Designing a minibinder against a bacterial DUF4286 protein

The target is a bacterial DUF4286 domain-containing protein, and the sequence used here may represent just one domain of it.

Target sequence: MIIYNVTSQVAPEILEIWMEWMEKYHLPKVFSTNYFEDIFILKVSMDQPSDPTFAVQYKANSNQALKEYLDKDAPFHKNEIRQKFGEQVLFFETYLELVSKQA

The site is mostly beta sheet, with a strand edge available for backbone pairing and a face that mixes hydrophobic and polar side chains. The binder is a 94-residue miniprotein.

Starting binder sequence: GNKTPSLYITLTLTLIVTSESAEFQAKFQQFTGKFLPKLRDLLKKAKEKGLSKEDVEKEAKEILKKALQDFIKEAEKDEGAKVKAKAEFDISIQ

A model of the two together, with the target as the first chain:
């Protein structure tokens, strides 16, 4: 199982606009690609002052599905974020590959 | 689409993990959230001083190394948890 994790730090001034855009437009569009079994938005609790920080976790259907998303769709989606929010959103991608699962 | 570059770092970090528990997720998210502000500061410095991609990558690696060492130490305290990391950098600076 691979989780595509995108952590975003969002300027407070645009937080409401960013959250609405993510929930109403961006994530539904990503989900409609059928590459992902599930998508979660998590608020990150920081132990020091920082701009609002969120992790969006995309649970890929397979390694191949994630590879196809990253090749075909991810560049367009990242460009949309840059065009709409510019430097007010900084994001960082991490991939979590689970090689063992405990019940 | 629009290909106008902006202040952006893509770091590909692959973590091979044996757990996705709530405790692991909390530690992982602290790691990512602490790392982001340091990258923002680095990118501001890079624009102000005209740092090369190589210089930005070197500093980003140092920031990541320190943050990863702390995270792995904390994550591996979990019962049976193991974390291996592989990092690749793709840096775009305007």
């Amino acid at each position: 199982m691979i989780i595509y994790n995108v952590t975003s730090q969002v300027a407070p001034e645009i937080l409401e606009i960013w959250m609405e855009w993510m929930e109403k437009y961006h994530l539904p569009k990503v989900f409609s690609t059928n590459y992902f079994e599930d998508i979660f938005i998590l608020k990150v609790s920081m132990d020091q002052p920082s701009d609002p920080t969120f992790a969006v976790q995309y649970k890929a259907n397979s390694n191949q599905a994630l590879k196809e998303y990253l090749d075909k769709d991810a560049p367009f989606h990242k460009n949309e974020i840059r065009q709409k929010f510019g430097e007010q959103v900084l994001f960082f991608e991490t991939y979590l590959e689970l090689v063992s699962k405990q019940a | 689409g629009n290909k106008t570059p902006s202040l952006y770092i893509t770091l590909t970090l692959t973590l091979i993990v044996t757990s996705e528990s709530a405790e692991f997720q909390a530690k992982f998210q602290q790691f990512t959230g602490k790392f982001l502000p340091k990258l923002r500061d680095l990118l501001k410095k890079a624009k102000e001083k005209g740092l090369s991609k190589e210089d930005v990558e070197k500093e980003a690696k140092e920031i990541l190394k320190k943050a990863l060492q702390d995270f792995i130490k904390e994550a591996e305290k979990d019962e049976g948890a193991k974390v291996k990391a592989k990092a690749e950098f793709d840096i775009s600076i305007q």

The binder's first strand lies along that edge, where its Leu13, Leu15 and Val17 form backbone hydrogen bonds with target Tyr95, Glu97 and Val99. Its first helix covers the face, setting Phe28, Thr32, Phe35 and Leu36 against a surface that includes target Thr7, Leu90, Phe92 and Leu96. All structures and binding changes here are computed, with nothing measured at the bench. Each variant is made from the running best, initially the starting design, and compared with it.

We begin with replacements in a binder loop, the strand and the helix, Ser6→Asp, Thr14→Tyr and Leu36→Val: probably a neutral change, by prediction. Asp6 only grazes target Glu87, while Tyr14 rests against target Tyr95. The shorter Val36 keeps target Thr7 and Leu90 and adds Gln9, but loses Ser8, Phe91 and Phe92. Gains and losses may cancel, and none of the replacements is kept.

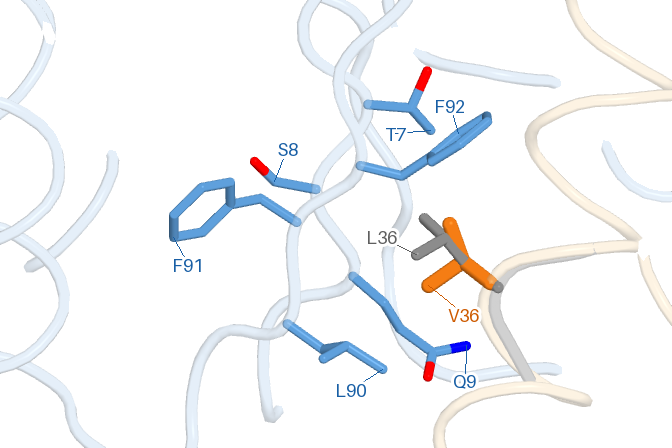
Binder Leu36→Val, with the old side chain in gray, the new one in orange, and target residues including Thr7, Leu90 and Phe92 in blue. Only one of the repeated predictions is pictured each time, with dashes for its possible hydrogen bonds; the description keeps to bonds found in a majority of the models.

The predicted effect of Phe24→Met, in the binder helix, is detrimental. Phe24 makes only glancing contact with target Leu96, and the variant cannot be placed reliably on the target, so contacts do not explain the loss. Phe24 stays.

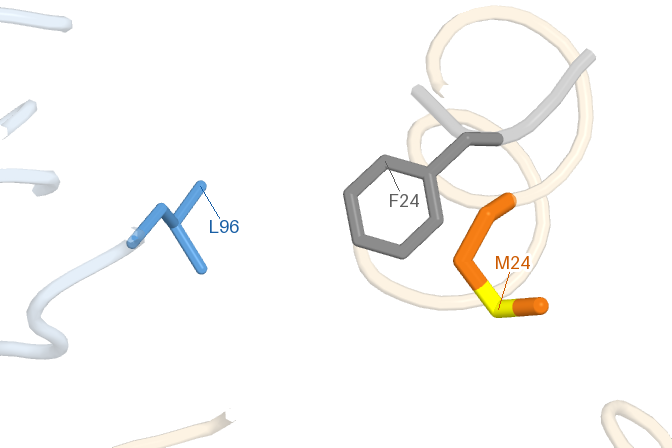
Binder Phe24→Met beside target Leu96.

Lys47→Arg, farther along the helix, leaves the binder about equally good in the prediction. Either positive side chain forms a salt bridge with target Glu87, so the exchange preserves the chemistry. The running best keeps lysine.

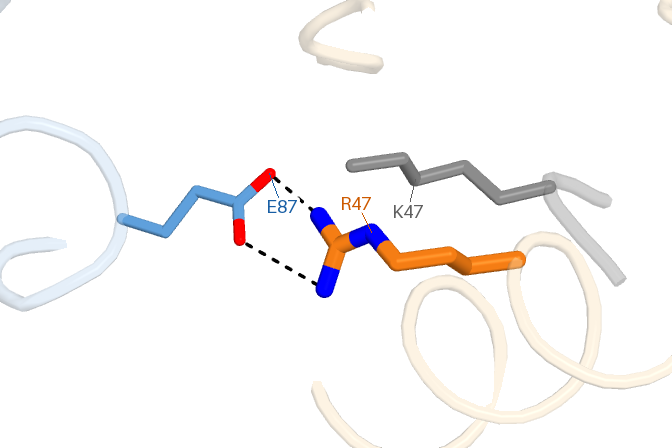
Binder Lys47→Arg with target Glu87.

Next comes a smaller side chain in the binder strand, Tyr8→Val: probably neutral for predicted binding. Valine lies against target Arg82 as tyrosine does, suggesting that the ring is dispensable in this background. The replacement is not carried forward.

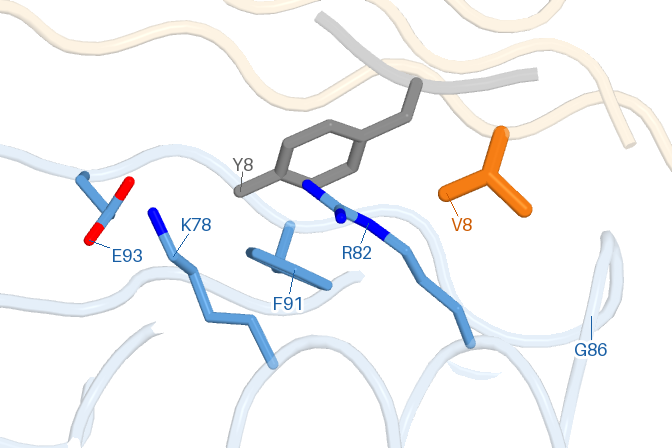
Binder Tyr8→Val among target Lys78, Arg82, Gly86, Phe91 and Glu93.

The computed effect of Tyr8→Trp on binding is neutral. The larger ring still meets target Arg82. Elsewhere, binder Leu13 gains a backbone hydrogen bond to target Glu93 and binder Thr14 settles against target Tyr95, without evident benefit. Tyr8 remains.

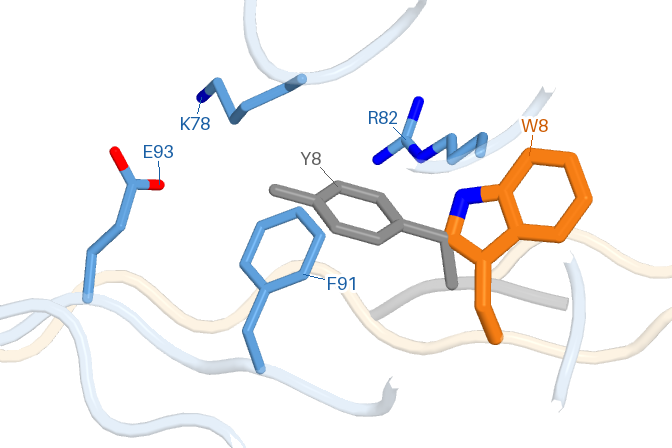
Binder Tyr8→Trp with target Lys78, Arg82, Phe91 and Glu93.

Gln29→Leu, in the helix, leaves the design a far stronger predicted binder. Glutamine hydrogen bonds to target Asn5 and touches Val44; leucine gives up that bond and nestles against both target Leu42 and Val44. Binder Thr18 also gains contact with target Lys101. A plausible reading is that covering this hydrophobic patch is worth more than a hydrogen bond made by a polar group that must first shed water. This variant becomes the running best.

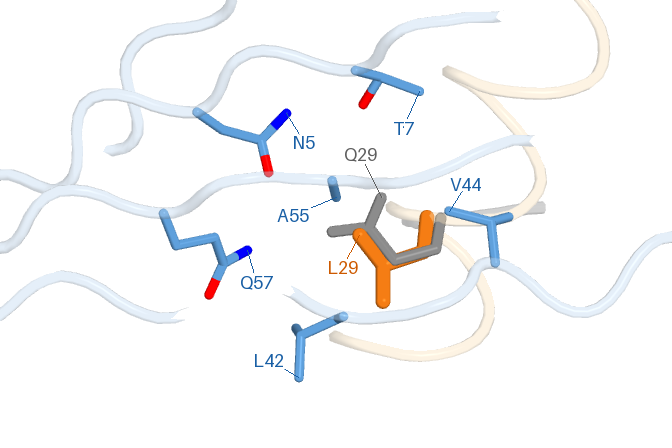
Binder Gln29→Leu near target residues including Asn5, Leu42 and Val44.

Now consider a small polar residue in the helix, Leu36→Thr: probably a much worse binder, as modelled. Leucine spans target Thr7, Ser8 and Gln9 on one strand and Leu90, Phe91 and Phe92 on another. Threonine retains only Gln9 and Leu90, and binder Thr18 loses target Lys101. Since similarly sized valine is tolerated earlier, polarity may matter alongside reach, although valine's companion replacements cloud the comparison. Leu36 stays.

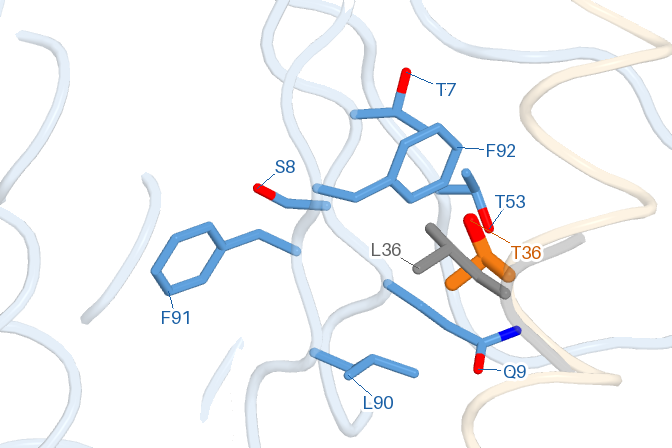
Binder Leu36→Thr facing target residues including Thr7, Gln9, Leu90 and Phe92.

The effect of Pro5→Arg, in the binder's opening loop, is predicted to be neutral. Neither residue holds a steady contact with the target here, so the added charge has no apparent partner. Proline is retained.

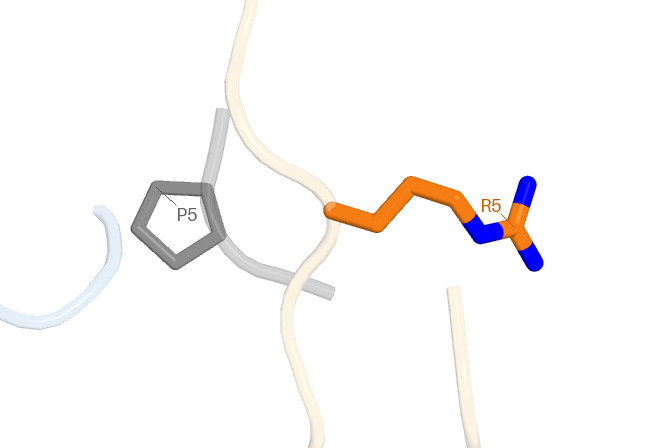
Binder Pro5→Arg, with the old binder laid onto the new pose and no target residue near enough to draw.

Tyr8→Phe leaves the design an equally good binder, as far as the prediction can tell. The ring stays against target Arg82, so the tyrosine hydroxyl appears to add little. Binder Glu20 picks up a contact with target Met1, but the running best is unchanged.

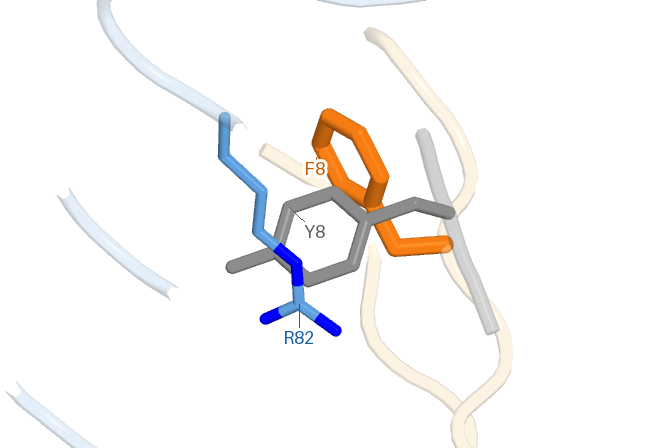
Binder Tyr8→Phe beside target Arg82.

An earlier strand replacement returns with Leu29 now present, Tyr8→Val: probably a worse binder, by computation. Both side chains touch target Arg82, so the contacts offer no explanation. A replacement tolerated in one background evidently need not be tolerated in another. Tyrosine stays.

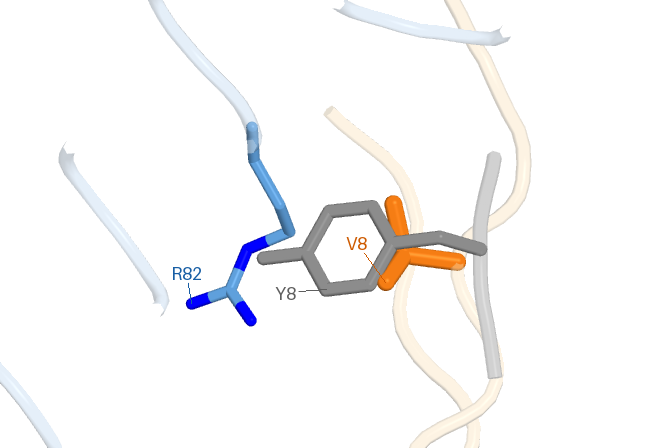
Binder Tyr8→Val next to target Arg82.

The predicted effect of Phe35→His, in the helix, is strongly detrimental. Phenylalanine rests on target Phe92, whereas the smaller, more polar histidine finds no lasting contact. Binder Val17 also loses its packing with target Leu98 and its backbone bond to Val99, and binder Leu36 loses target Ser8. New contacts, from binder Arg40 to target Asp51 and binder Leu64 to target Phe92, do not compensate. Phe35 may help seat the whole binder, and it is kept.

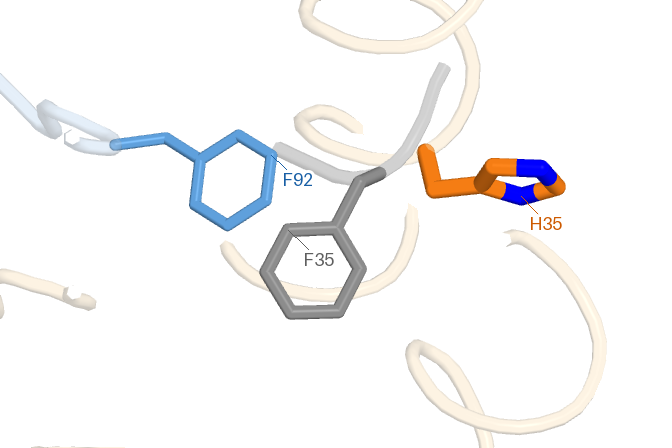
Binder Phe35→His with target Phe92.

Together, Leu13→Phe in the strand, Ser19→Gly in the following loop and Phe31→Val in the helix leave the binder far weaker in the prediction. Beforehand, Leu13 and Phe31 both touch target Phe92, Leu13 also meets target Thr94, and Ser19 brushes target Leu98. The variant has no trustworthy bound arrangement. Disturbed packing around Phe92 is plausible, but no single replacement can be blamed, and all are dropped.

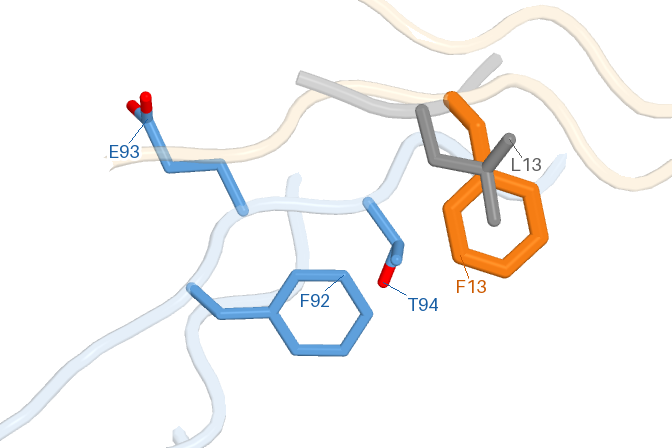
Binder Leu13→Phe alongside target Phe92, Glu93 and Thr94.

Another combination spans loop and helix, Ser19→Gly, Leu29→Val and Phe35→Lys: probably a far worse binder, as computed. Its placement is too uncertain for new contacts to be read. Valine shortens the side chain that reaches target Leu42 and Val44, lysine puts a charge where a ring meets target Phe92, and glycine may loosen the loop near target Leu98. Any of these could contribute, and none is kept.

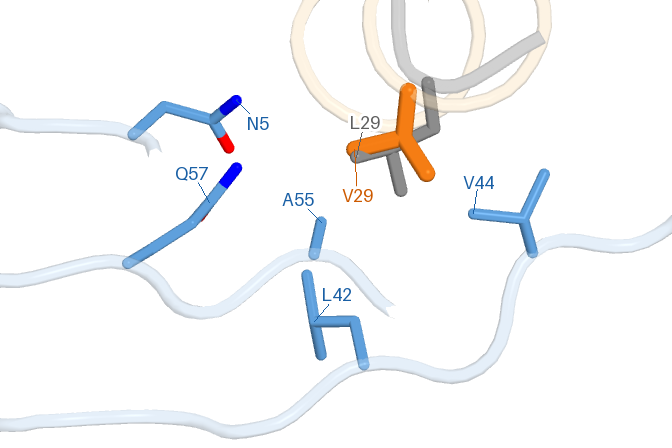
Binder Leu29→Val among target Asn5, Leu42, Val44, Ala55 and Gln57.

The modelled effect of Leu11→Val, in the binder strand, is favorable. Valine preserves leucine's contact with target Phe92 and adds a backbone hydrogen bond to target Glu93. Beta-branched residues favor extended backbones, so valine may help this stretch pair with the target's edge. This variant, carrying Val11 and Leu29, becomes the running best.

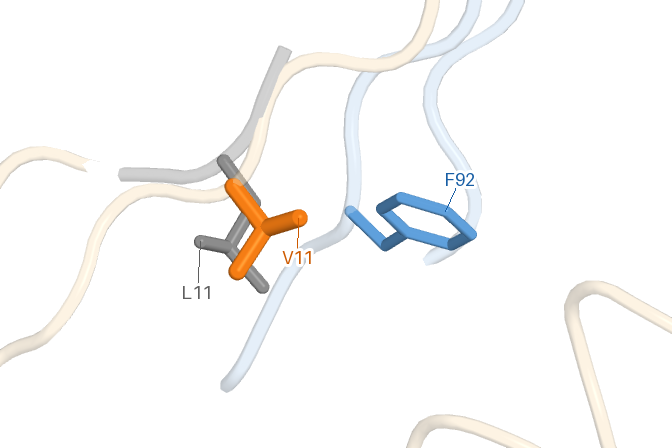
Binder Leu11→Val beside target Phe92.

Thr12→Ser, at the neighboring strand position, leaves predicted binding about the same. Threonine leans on target Tyr95, while serine, lacking the methyl group, hydrogen bonds to target Glu93 instead. The trade appears even, and Thr12 stays.

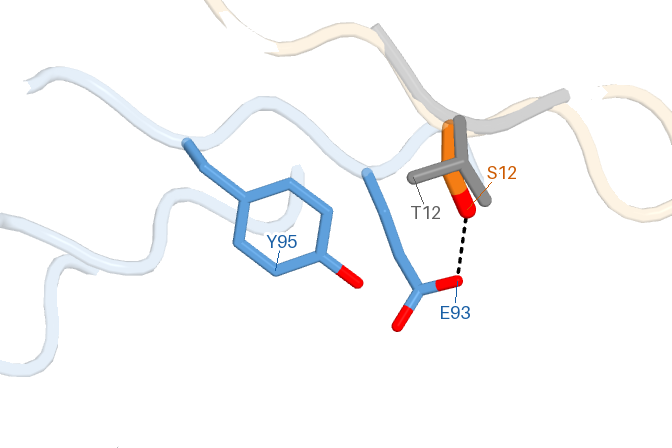
Binder Thr12→Ser with target Glu93 and Tyr95.

Now take a combination across strand and loop, Thr10→Asp, Leu13→Met and Glu20→Asn: probably a far better binder, by prediction. Thr10 hydrogen bonds to target Arg82, whereas the negative Asp10 forms salt bridges with both target Lys78 and Arg82, despite lying near the like-charged Glu93. Met13 preserves leucine's backbone pairing and its contacts with target Phe92 and Thr94. Asn20 keeps target Leu98 and adds Met1.

The binder's opening loop also engages, with its Asn2 against target Gln83 and its Lys3 touching target Phe85 and bonding backbone to backbone with Gln83. The charge pairing is an attractive explanation, but no variant isolates it. All three replacements enter the running best.

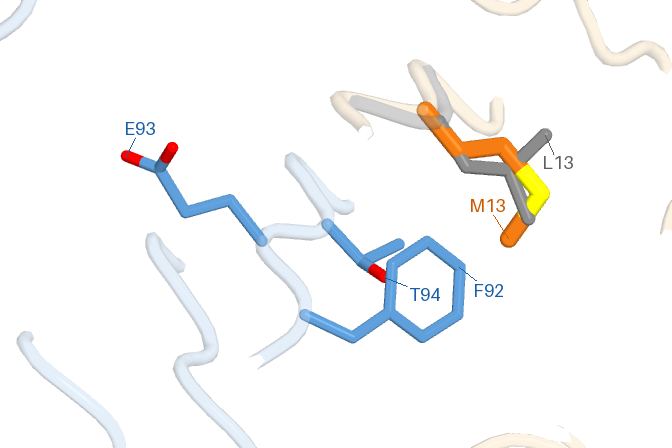
Binder Leu13→Met alongside target Phe92, Glu93 and Thr94.

The expected effect of Gln25→Val, in the helix, is strongly detrimental to binding. Glutamine hydrogen bonds to target Gln57, while the short, nonpolar valine has no steady partner. Binder Asn2 and Lys3 also lose their contacts, although binder Leu29 gains target Ala55 and binder Pro37 gains target Gln9. This position seems to need reach and a polar tip, so Gln25 stays.

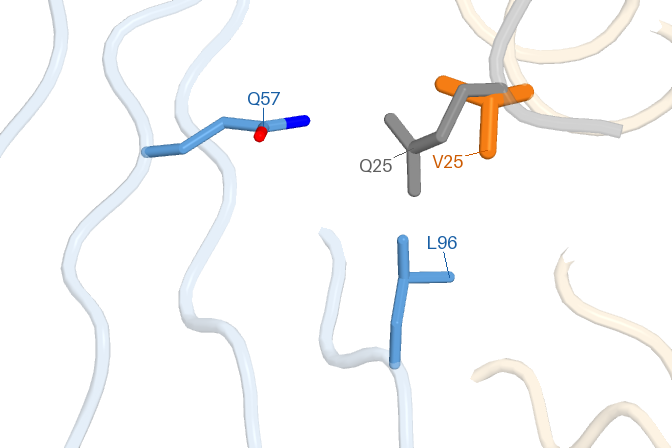
Binder Gln25→Val near target Gln57 and Leu96.

Tyr8→Ile, in the strand, leaves the design a weaker predicted binder. Isoleucine still touches target Arg82, and binder Leu64 gains target Phe92, but binder Asn2 and Lys3 let go of target Gln83 and Phe85. A ring here may help position the nearby loop, though valine's neutral result in the starting design makes any such preference dependent on context. Tyr8 is retained.

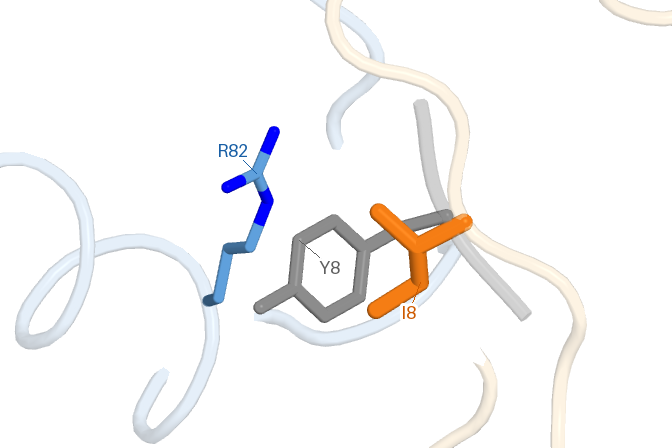
Binder Tyr8→Ile beside target Arg82.

The best design overall carries Thr10→Asp, Leu11→Val, Leu13→Met, Glu20→Asn and Gln29→Leu. It is predicted to bind far better than the starting design, and its interface is modelled with confidence.

Final binder sequence: GNKTPSLYIDVTMTLIVTSNSAEFQAKFLQFTGKFLPKLRDLLKKAKEKGLSKEDVEKEAKEILKKALQDFIKEAEKDEGAKVKAKAEFDISIQ

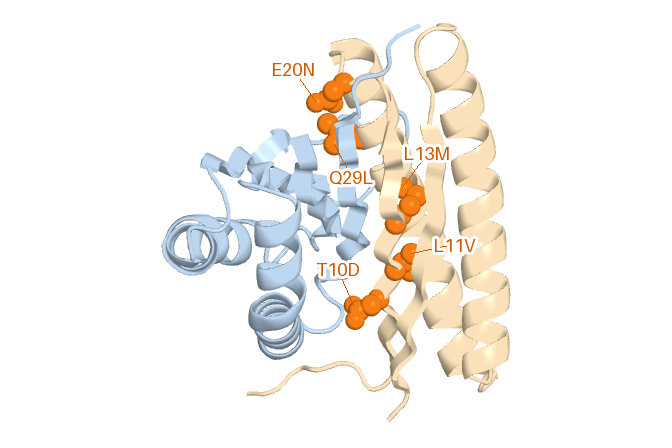
The whole final complex, with the target in pale blue, the binder in pale orange, and side chains that differ from the start as orange spheres.

The predictions favor a binder that pairs a strand with the target's edge from Glu93 to Val99, using binder positions 11, 13, 15 and 17, with valine preferred over leucine at 11. On the helix they favor substantial hydrophobic side chains: leucine at 29 by target Val44, phenylalanine at 35 on target Phe92, leucine at 36 between target Thr7 and Leu90, and phenylalanine at 24 near target Leu96.

Polar residues are favored at particular spots: glutamine at binder position 25 for target Gln57, and either lysine or arginine at 47 for target Glu87. Aspartate at 10 complements target Lys78 and Arg82, though it is supported only together with binder Met13 and Asn20. At position 8, an aromatic ring against target Arg82 is the most consistently tolerated choice.

The predictions argue against threonine at binder position 36, histidine at 35, valine at 25, methionine at 24 and, in the improved backgrounds, beta-branched residues at 8. Gln25 and Gln29 make the most useful comparison: they start one turn apart on the binder helix, yet their hydrophobic replacements have opposite predicted effects, apparently because each faces a different kind of target surface.